Biochemist: The target is the probable bacterial chemoreceptor glutamine deamidase CheD: MTAPQPARREAPVTPAAPDAAPSPEQGRPLLAIRARDLVVGVADVKLASERGQRLITYALGSCLGIVIHDPVAGVAGLLHAMLPDSTIDRAKAAVNPAMFVDTGVPLLFRESYKLGAKKERIVVKVAGGAHAGATEDADQFQIGKRNFLMLRKLLWKNNVLLQAHDVGGCQTSRTMVVDVATGAVIIRSQGAETSL

The starting design is an 82-residue minibinder: GKRELLEYISDLIRSGREIEGLRVIQDVLRELAERFGNPADTRRLVKIYERIEDYLFIVPDLEEALRLVREFADAAYEIINR

The predicted pose of the binder on its target:
């Protein structure tokens, strides 16, 4: 892998008028799923290259949601990896490489190449990796921390840019939404949204 | 109902199809968040989900994982019936 080139992003055109706000009885606006959305479940990976598609994953606690994007090819991928190291369970890794960071990340890249992505253009964003306890010290297994550490080692070893991350926290859960055309990533957590 | 959901998820997990079981739980979480929208309820359900993952893959304990699936179903139906 080589260092990715910086992504170039066109500024979005502001719409002329937004739709009316949802009524109060619907509560806080929820993430509305669209017909072309692709939902990535735990220990799964999906790639997409059509404008108007989004990749979405839920319930990122200690797991990582790992996004790749090639802005020239218009290819995005989303991996929901659970565990850092395939040696924890080699038989499961052989059947489902997406379960582990160390086998899932190479799979994510290889599948993107089939859609025309190139390593030198790919940028990475990641979210998740929360601690299981109320404090970091109460997290006996530190799976979230170990997931992120494994990802960082892989990207460093392969000269791939980690463009943004939203990792850590305690007893927090994140939803990750990826716009396939732009590579824009929104994180929803605890009633708030942030952009990566 | 609750009994059917609990048995469906539990049967998947007992048969070694743990990831499929977890995906059903995620679908329930998504559906409840869309229909009922209370962030505290969503956080409660997610916390139980994380514990199920722990006992399936981190500190394997099938009986505790299945107990937590029951706890998840109970919590989900409390939210529905509220």
């Amino acid at each position: 892998m080589t260092a990715p080139q910086p992504a170039r992003r066109e500024a979005p055109v502001t719409p002329a008028a937004p739709d009316a706000a949802p009524s109060p009885e619907q509560g806080r606006p929820l993430l509305a799923i669209r017909a072309r959305d692709l939902v990535v479940g735990v220990a799964d990976v999906k790639l997409a290259s059509e404008r108007g598609q989004r990749l979405i994953t839920y319930a990122l606690g200690s797991c990582l949601g790992i996004v790749i994007h090639d802005p020239v090819a218009g290819v995005a991928g989303l991996l929901h990896a659970m565990l850092p190291d395939s040696t924890i369970d080699r038989a499961k890794a052989a059947v489902n490489p997406a379960m582990f960071v160390d086998t899932g990340v190479p799979l994510l890249f290889r599948e993107s190449y089939k859609l025309g992505a190139k390593k030198e253009r790919i940028v990475v964003k990641v979210a998740g990796g929360a601690h299981a306890g109320a404090t970091e010290d109460a997290d006996q297994f530190q799976i979230g921390k170990r997931n992120f550490l494994m990802l960082r080692k892989l990207l460093w070893k392969n000269n791939v840019l980690l463009q943004a991350h939203d990792v850590g926290g305690c007893q927090t859960s994140r939803t990750m939404v990826v716009d396939v055309a732009t590579g824009a990533v929104i994180i929803r957590s605890q009633g708030a949204e942030t952009s990566l | 109902g609750k009994r059917e959901l609990l048995e469906y998820i539990s049967d998947l997990i007992r048969s070694g199809r743990e990831i499929e079981g977890l995906r059903v739980i995620q679908d329930v979480l998504r559906e409840l968040a869309e229909r009922f929208g209370n962030p505290a309820d969503t956080r409660r359900l997610v916390k139980i989900y994380e514990r199920i993952e722990d006992y399936l893959f981190i500190v394997p304990d099938l009986e505790e994982a299945l107990r937590l699936v029951r706890e998840f179903a109970d919590a989900a139906y409390e939210i529905i019936n509220r």

Where do they meet?

Structural biologist: The binder's second helix lies against target residues L30, V42, A43, D44 and Y58 and reaches K92. Its third helix meets target G61 and S173, along with the nonpolar side chains of M82, M99, F141 and I143. Much of this site is made of loops. The structures and binding changes alike are computed, not measured in the lab. Each mutant is built on and compared with the best design so far, the template.

Biochemist: Suppose we introduce I to E at position 19. What happens to binding?

Structural biologist: Predicted binding decreases. I19, in the binder's second helix, rests against target A43, while the mutant has no reliable placement. A charged glutamate probably makes a poor neighbor for that methyl group. I19 stays.

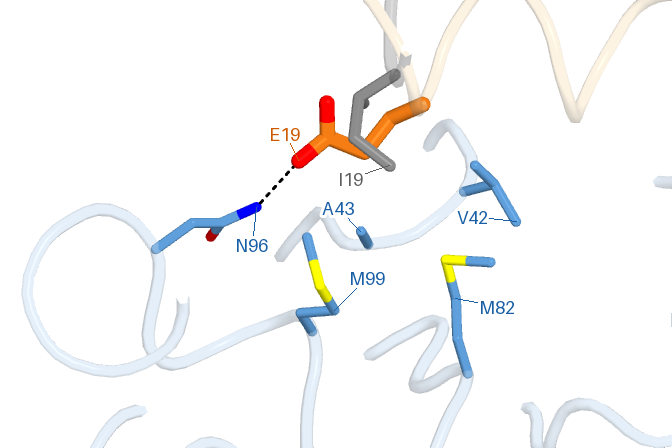
I to E at position 19, with the old side chain in gray, the new one in orange, and target residues including V42, A43 and M82 in blue. Dashes in these pictures mark polar contacts in a single prediction; the text counts only contacts that most of the models share.

Biochemist: Claim: E to M at position 34 makes a better binder. Agree or disagree?

Structural biologist: Disagree; it is predicted to bind worse. E34, in the second helix, lies against target L30. Methionine might seem a natural partner for leucine, but the mutant's position is uncertain, and the contacts don't explain the loss. We keep E34.

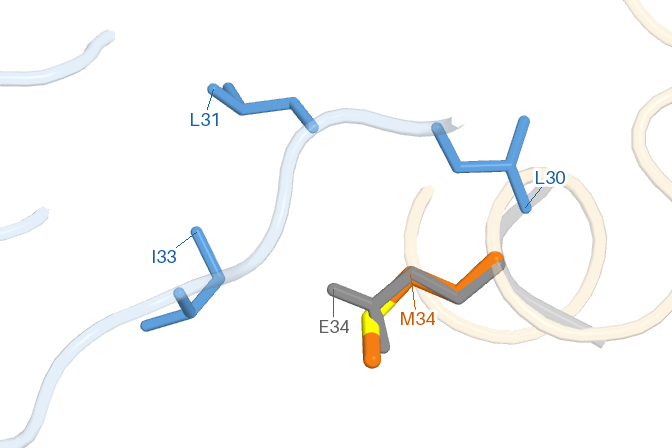
E to M at position 34, overlaid on the template's pose near target L30, L31 and I33.

Biochemist: Is Q to D at position 26 affinity-enhancing, affinity-reducing or neutral?

Structural biologist: Affinity-reducing, as modelled. From the second helix, Q26 touches target V42 and hydrogen-bonds to the backbone of V42 and Y58. The mutant finds no convincing fit, perhaps because aspartate is shorter and lacks the amide's hydrogen-bond donor. Q26 remains.

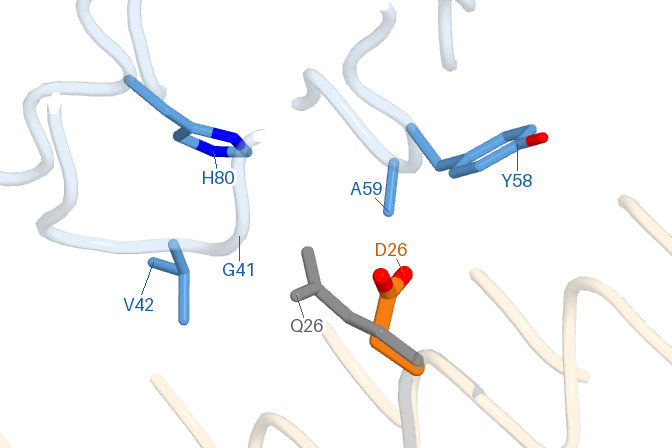
Q to D at position 26, overlaid on the template's pose near target V42, Y58 and A59.

Biochemist: Does P to R at position 60 give a tighter or a looser binder?

Structural biologist: Tighter, by prediction. P60 sits in a binder loop and makes no consistent target contact. Arginine hydrogen-bonds to the backbone of target I88 and forms a salt bridge with target D89, so its length and positive charge appear to add an anchor. This mutant becomes the template.

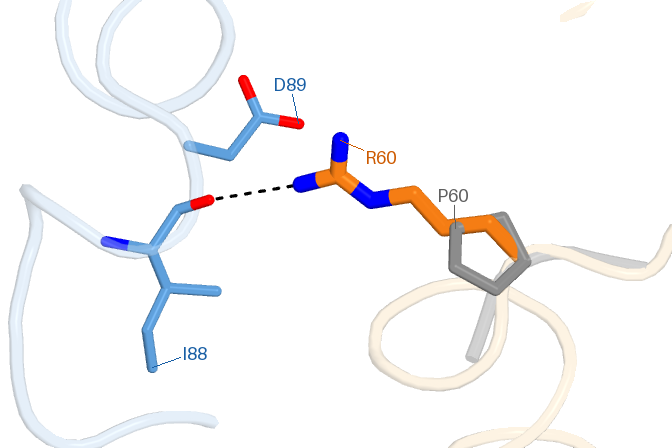
P to R at position 60 beside target I88 and D89, with the old binder overlaid on the new pose.

Biochemist: Would R to E at position 30 make binding weaker or stronger?

Structural biologist: Much weaker, the prediction says. R30, in the second helix, leans on target Y58, and with glutamate the binder cannot be placed with confidence. An aromatic ring plausibly suits arginine's flat, positive tip better than a carboxylate. R30 stays.

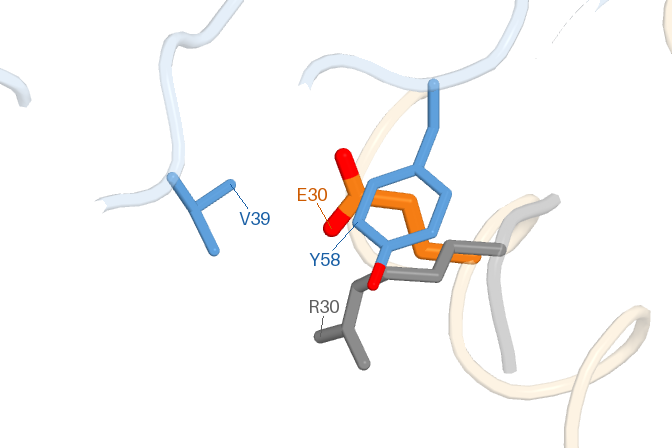
R to E at position 30, with target V39 and Y58.

Biochemist: How does R to N at position 60 alter the interaction?

Structural biologist: The computed interaction is diminished. Asparagine, shorter and uncharged, keeps neither link to target I88 and D89. Elsewhere, binder I19 loses contact with target V42, and binder V46 with target Q171. The template keeps its arginine.

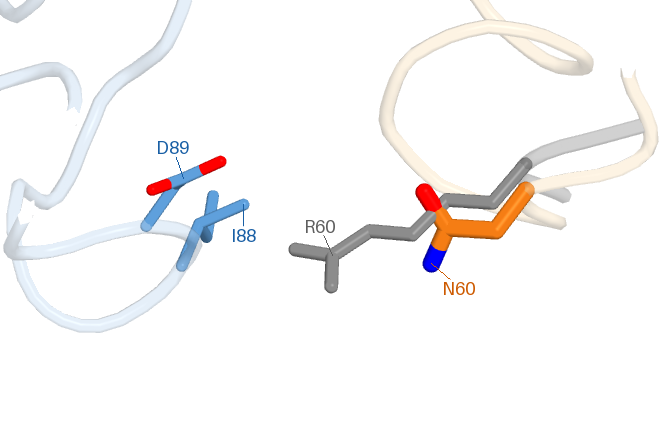
R to N at position 60, with target I88 and D89.

Biochemist: What happens to binding with L to N at position 22?

Structural biologist: Predicted binding falls sharply. L22, in the second helix, only grazes target V42 and M82, yet the mutant has no dependable binding arrangement. Such light contacts hardly explain the drop. Leucine may support the binder's own helix packing, which polar asparagine would do poorly. L22 is retained.

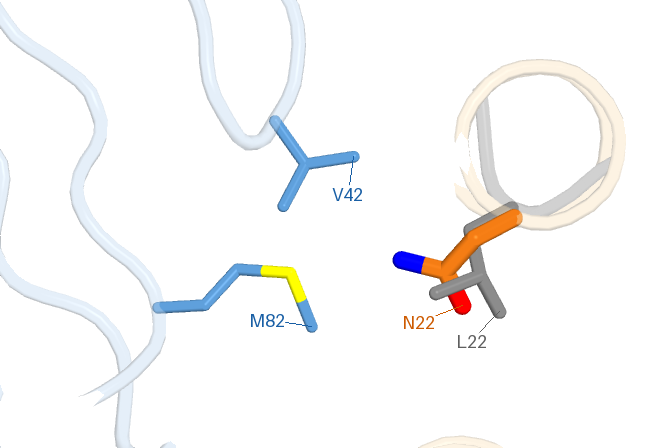
L to N at position 22, overlaid on the template's pose near target V42 and M82.

Biochemist: Claim: L to I at position 29 improves on the template. Agree or disagree?

Structural biologist: Disagree; it is expected to bind far worse. L29, also in the second helix, just brushes target A59 and S173, and the mutant's placement is unreliable. Isoleucine is the same size but branches next to the backbone, so its shape may fit badly here. We keep leucine.

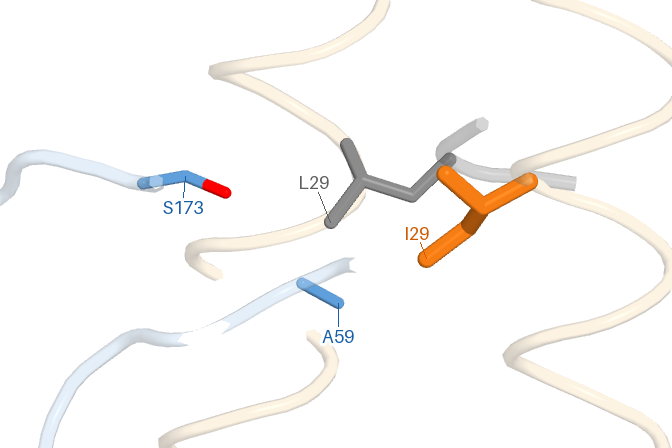
L to I at position 29, with target A59 and S173.

Biochemist: How would you classify E to D at position 50: enhancing, reducing or neutral?

Structural biologist: Neutral for predicted affinity. E50, in the third helix, sits against target S62 and hydrogen-bonds to its side chain and backbone. The shorter aspartate only skims target G61, S62 and A132, while binder I58 gains contact with target I143, which might offset the lost bonds. The template is unchanged.

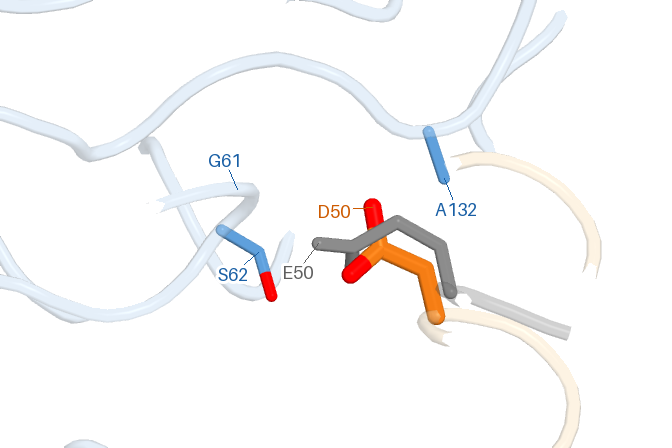
E to D at position 50, with target G61, S62 and A132.

Biochemist: Is the mutant with I to A at position 58 tighter or looser?

Structural biologist: Far looser, as computed. I58, in the third helix, presses against target F141. With alanine there is no well-defined complex, presumably because a lone methyl group covers too little of that ring. I58 stays.

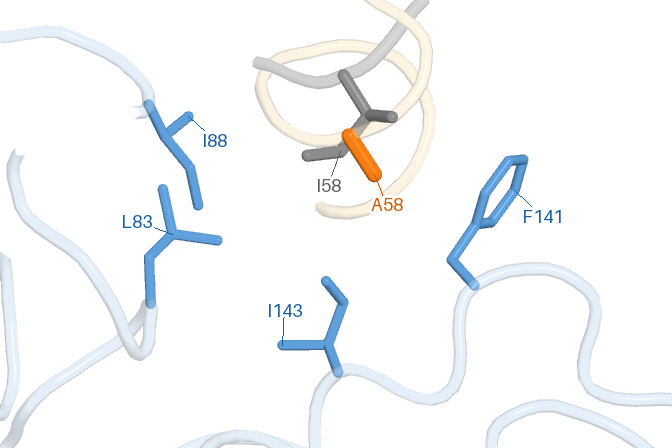
I to A at position 58, with target L83, I88, F141 and I143.

Biochemist: Would E to K at position 18 weaken or strengthen binding?

Structural biologist: It is predicted to weaken it greatly. E18, in the second helix, forms a salt bridge with target K92. The mutant has no trustworthy pose, and the likely reason is that lysine turns attraction into repulsion. E18 remains.

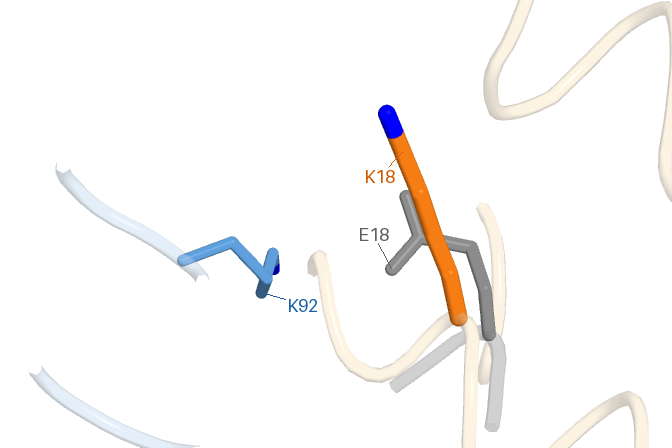
E to K at position 18, with target K92.

Biochemist: What does F to E at position 57 do to the interaction?

Structural biologist: The modelled interaction is severely diminished. F57, in the third helix, nestles among target M82, L83, K92 and M99, whereas the mutant's docking is uncertain. Despite the nearby lysine, this mostly greasy patch seems to suit a large ring much better than a charge. We keep F57.

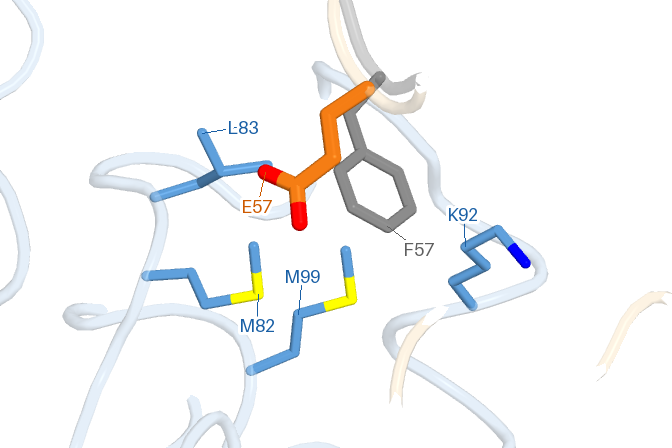
F to E at position 57, overlaid on the template's pose near target M82, L83, K92 and M99.

Biochemist: Suppose we introduce R to L at position 60. What happens to binding?

Structural biologist: Predicted binding drops steeply, and no reliable pose emerges. Leucine's side chain can supply neither the hydrogen bond to target I88 nor the salt bridge to D89. Proline and asparagine lack those links too, though, so the contacts don't explain why this loss is so large. R60 stays.

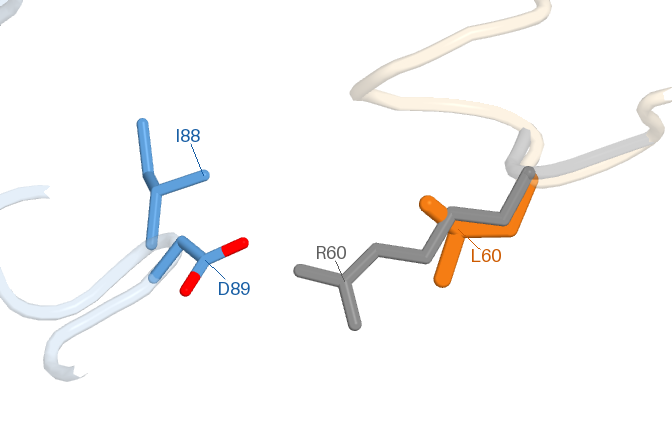
R to L at position 60, overlaid on the template's pose near target I88 and D89.

Biochemist: Claim: E to Y at position 50 gives a better binder. Agree or disagree?

Structural biologist: Disagree; it is modelled as binding worse. Tyrosine touches target G61, A132 and Q171 and hydrogen-bonds to the backbone of T172, but gives up glutamate's bonds to target S62. Aspartate loses those too without an evident penalty, so the trouble may be the ring's bulk or the missing negative charge. E50 is retained.

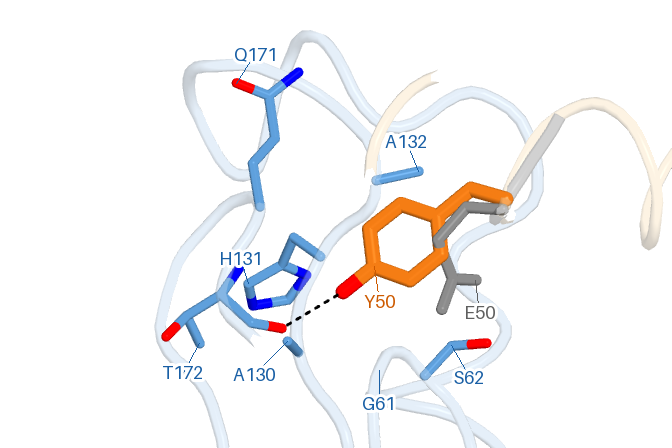
E to Y at position 50, with target residues including G61, S62, A132, Q171 and T172.

Biochemist: Classify L to G at position 29: enhancing, reducing or neutral?

Structural biologist: Affinity-reducing, by prediction. Glycine loses leucine's light touch on target A59 and S173 and may loosen the helix, although binder I58 picks up target I143. The cost is smaller than with isoleucine, suggesting that an ill-fitting shape here is worse than a gap. L29 stays.

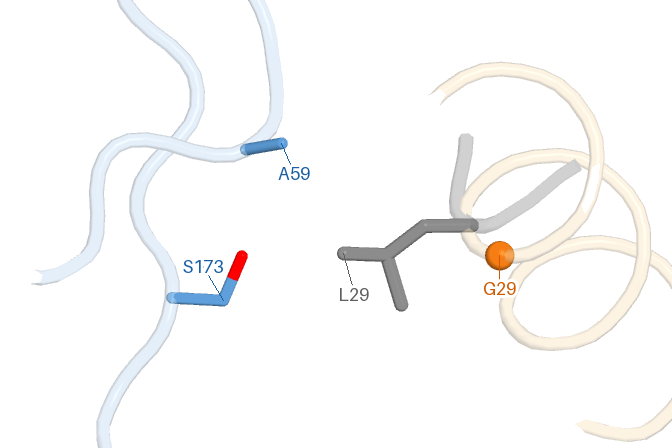
L to G at position 29, with target A59 and S173.

Biochemist: With Q to M at position 26, is the binder tighter or looser?

Structural biologist: Looser, as computed. Methionine preserves glutamine's packing against target V42 and A59, but not its hydrogen bond to the V42 backbone. The binder also shifts, and its I19 loses contact with target V42. Together with the aspartate mutant, this suggests that the position needs both reach and an amide. We keep Q26.

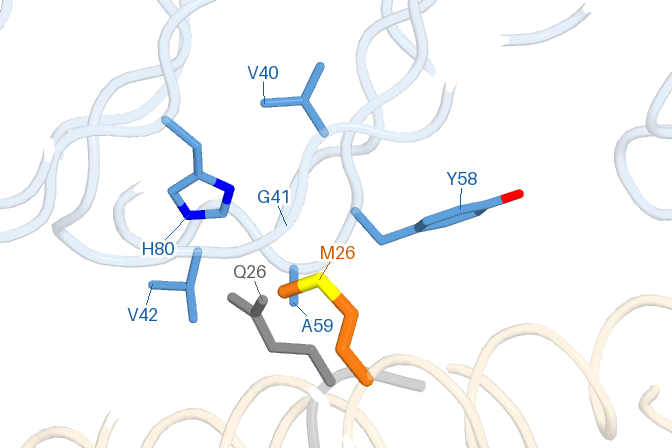
Q to M at position 26, with target residues including G41, V42, Y58 and A59.

Biochemist: Would D to I at position 54 make binding weaker or stronger?

Structural biologist: Much stronger, according to the prediction. Both side chains reach from the third helix to target F141, so the partner is the same. The gain probably comes from setting a nonpolar surface against the ring in place of a carboxylate, which is costly to strip of water. This mutant, carrying I54 and R60, becomes the template.

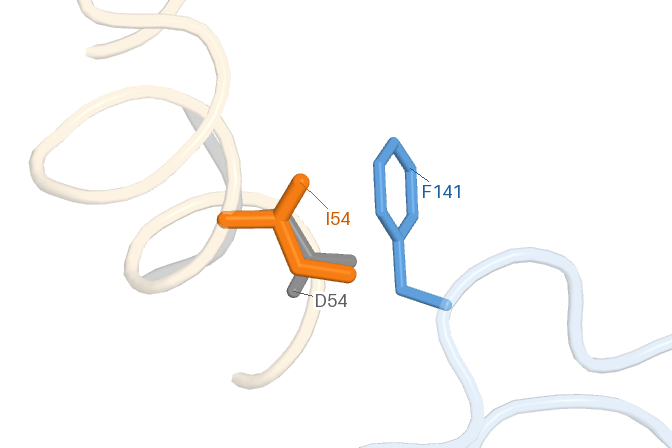
D to I at position 54, with target F141.

Biochemist: How does E to I at position 53 alter the interaction?

Structural biologist: The predicted interaction is enhanced. This third-helix position contacts target M82 before and after, and isoleucine is plausibly the better match for methionine. Binder Q26 also gains contact with target G41 and trades a hydrogen bond to the backbone of target A59 for one to that of Y58, so some benefit may be indirect. The mutation is carried forward.

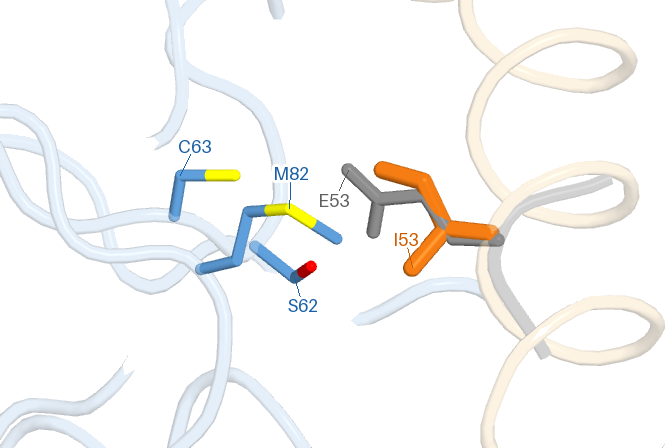
E to I at position 53, with target S62, C63 and M82.

Biochemist: Which design is best overall?

Structural biologist: The one combining P to R at position 60, D to I at position 54 and E to I at position 53. It is predicted to bind far better than the start, and its interface is modelled with confidence. Its sequence is: GKRELLEYISDLIRSGREIEGLRVIQDVLRELAERFGNPADTRRLVKIYERIIIYLFIVRDLEEALRLVREFADAAYEIINR

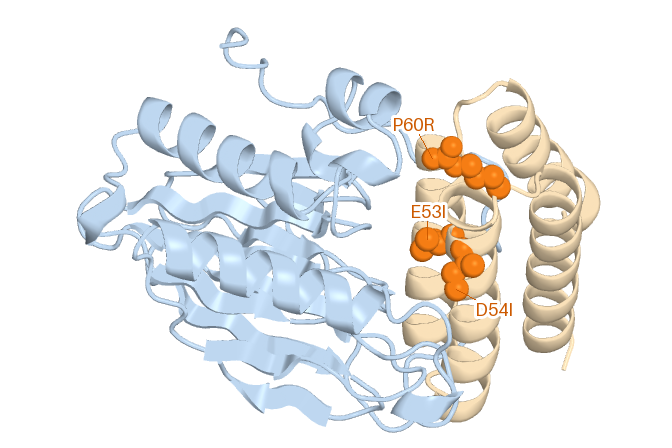
The whole final complex, with the target in pale blue, the binder in pale orange, and the side chains that differ from the start as orange spheres.

Biochemist: So what does this target want from a binder?

Structural biologist: The predictions favor a nonpolar face on the third helix: I53 against target M82, I54 against target F141, a large ring at position 57 among target M82, L83, K92 and M99, and a bulky I58 against target I88, F141 and I143. Around it they favor complementary charges, with binder E18 facing target K92 and binder R60 reaching target D89. At position 50, either acidic residue serves.

On the second helix, they favor nonpolar I19 beside target A43, glutamine at 26 to hydrogen-bond to the target backbone, R30 against target Y58, and E34 over methionine beside target L30. Binder R23 also bonds to the target backbone, though no mutant tests it. The leucines at 22 and 29 matter more than their modest contacts suggest.

They disfavor acids at binder positions 19, 53, 54 and 57, charge reversal at 18 or 30, tyrosine at 50, alanine at 58, and giving up the amide at 26 or the arginine at 60. Added hydrophobicity is predicted to help where it replaces an acid against target M82 or F141, but not where it costs a well-placed hydrogen bond or salt bridge.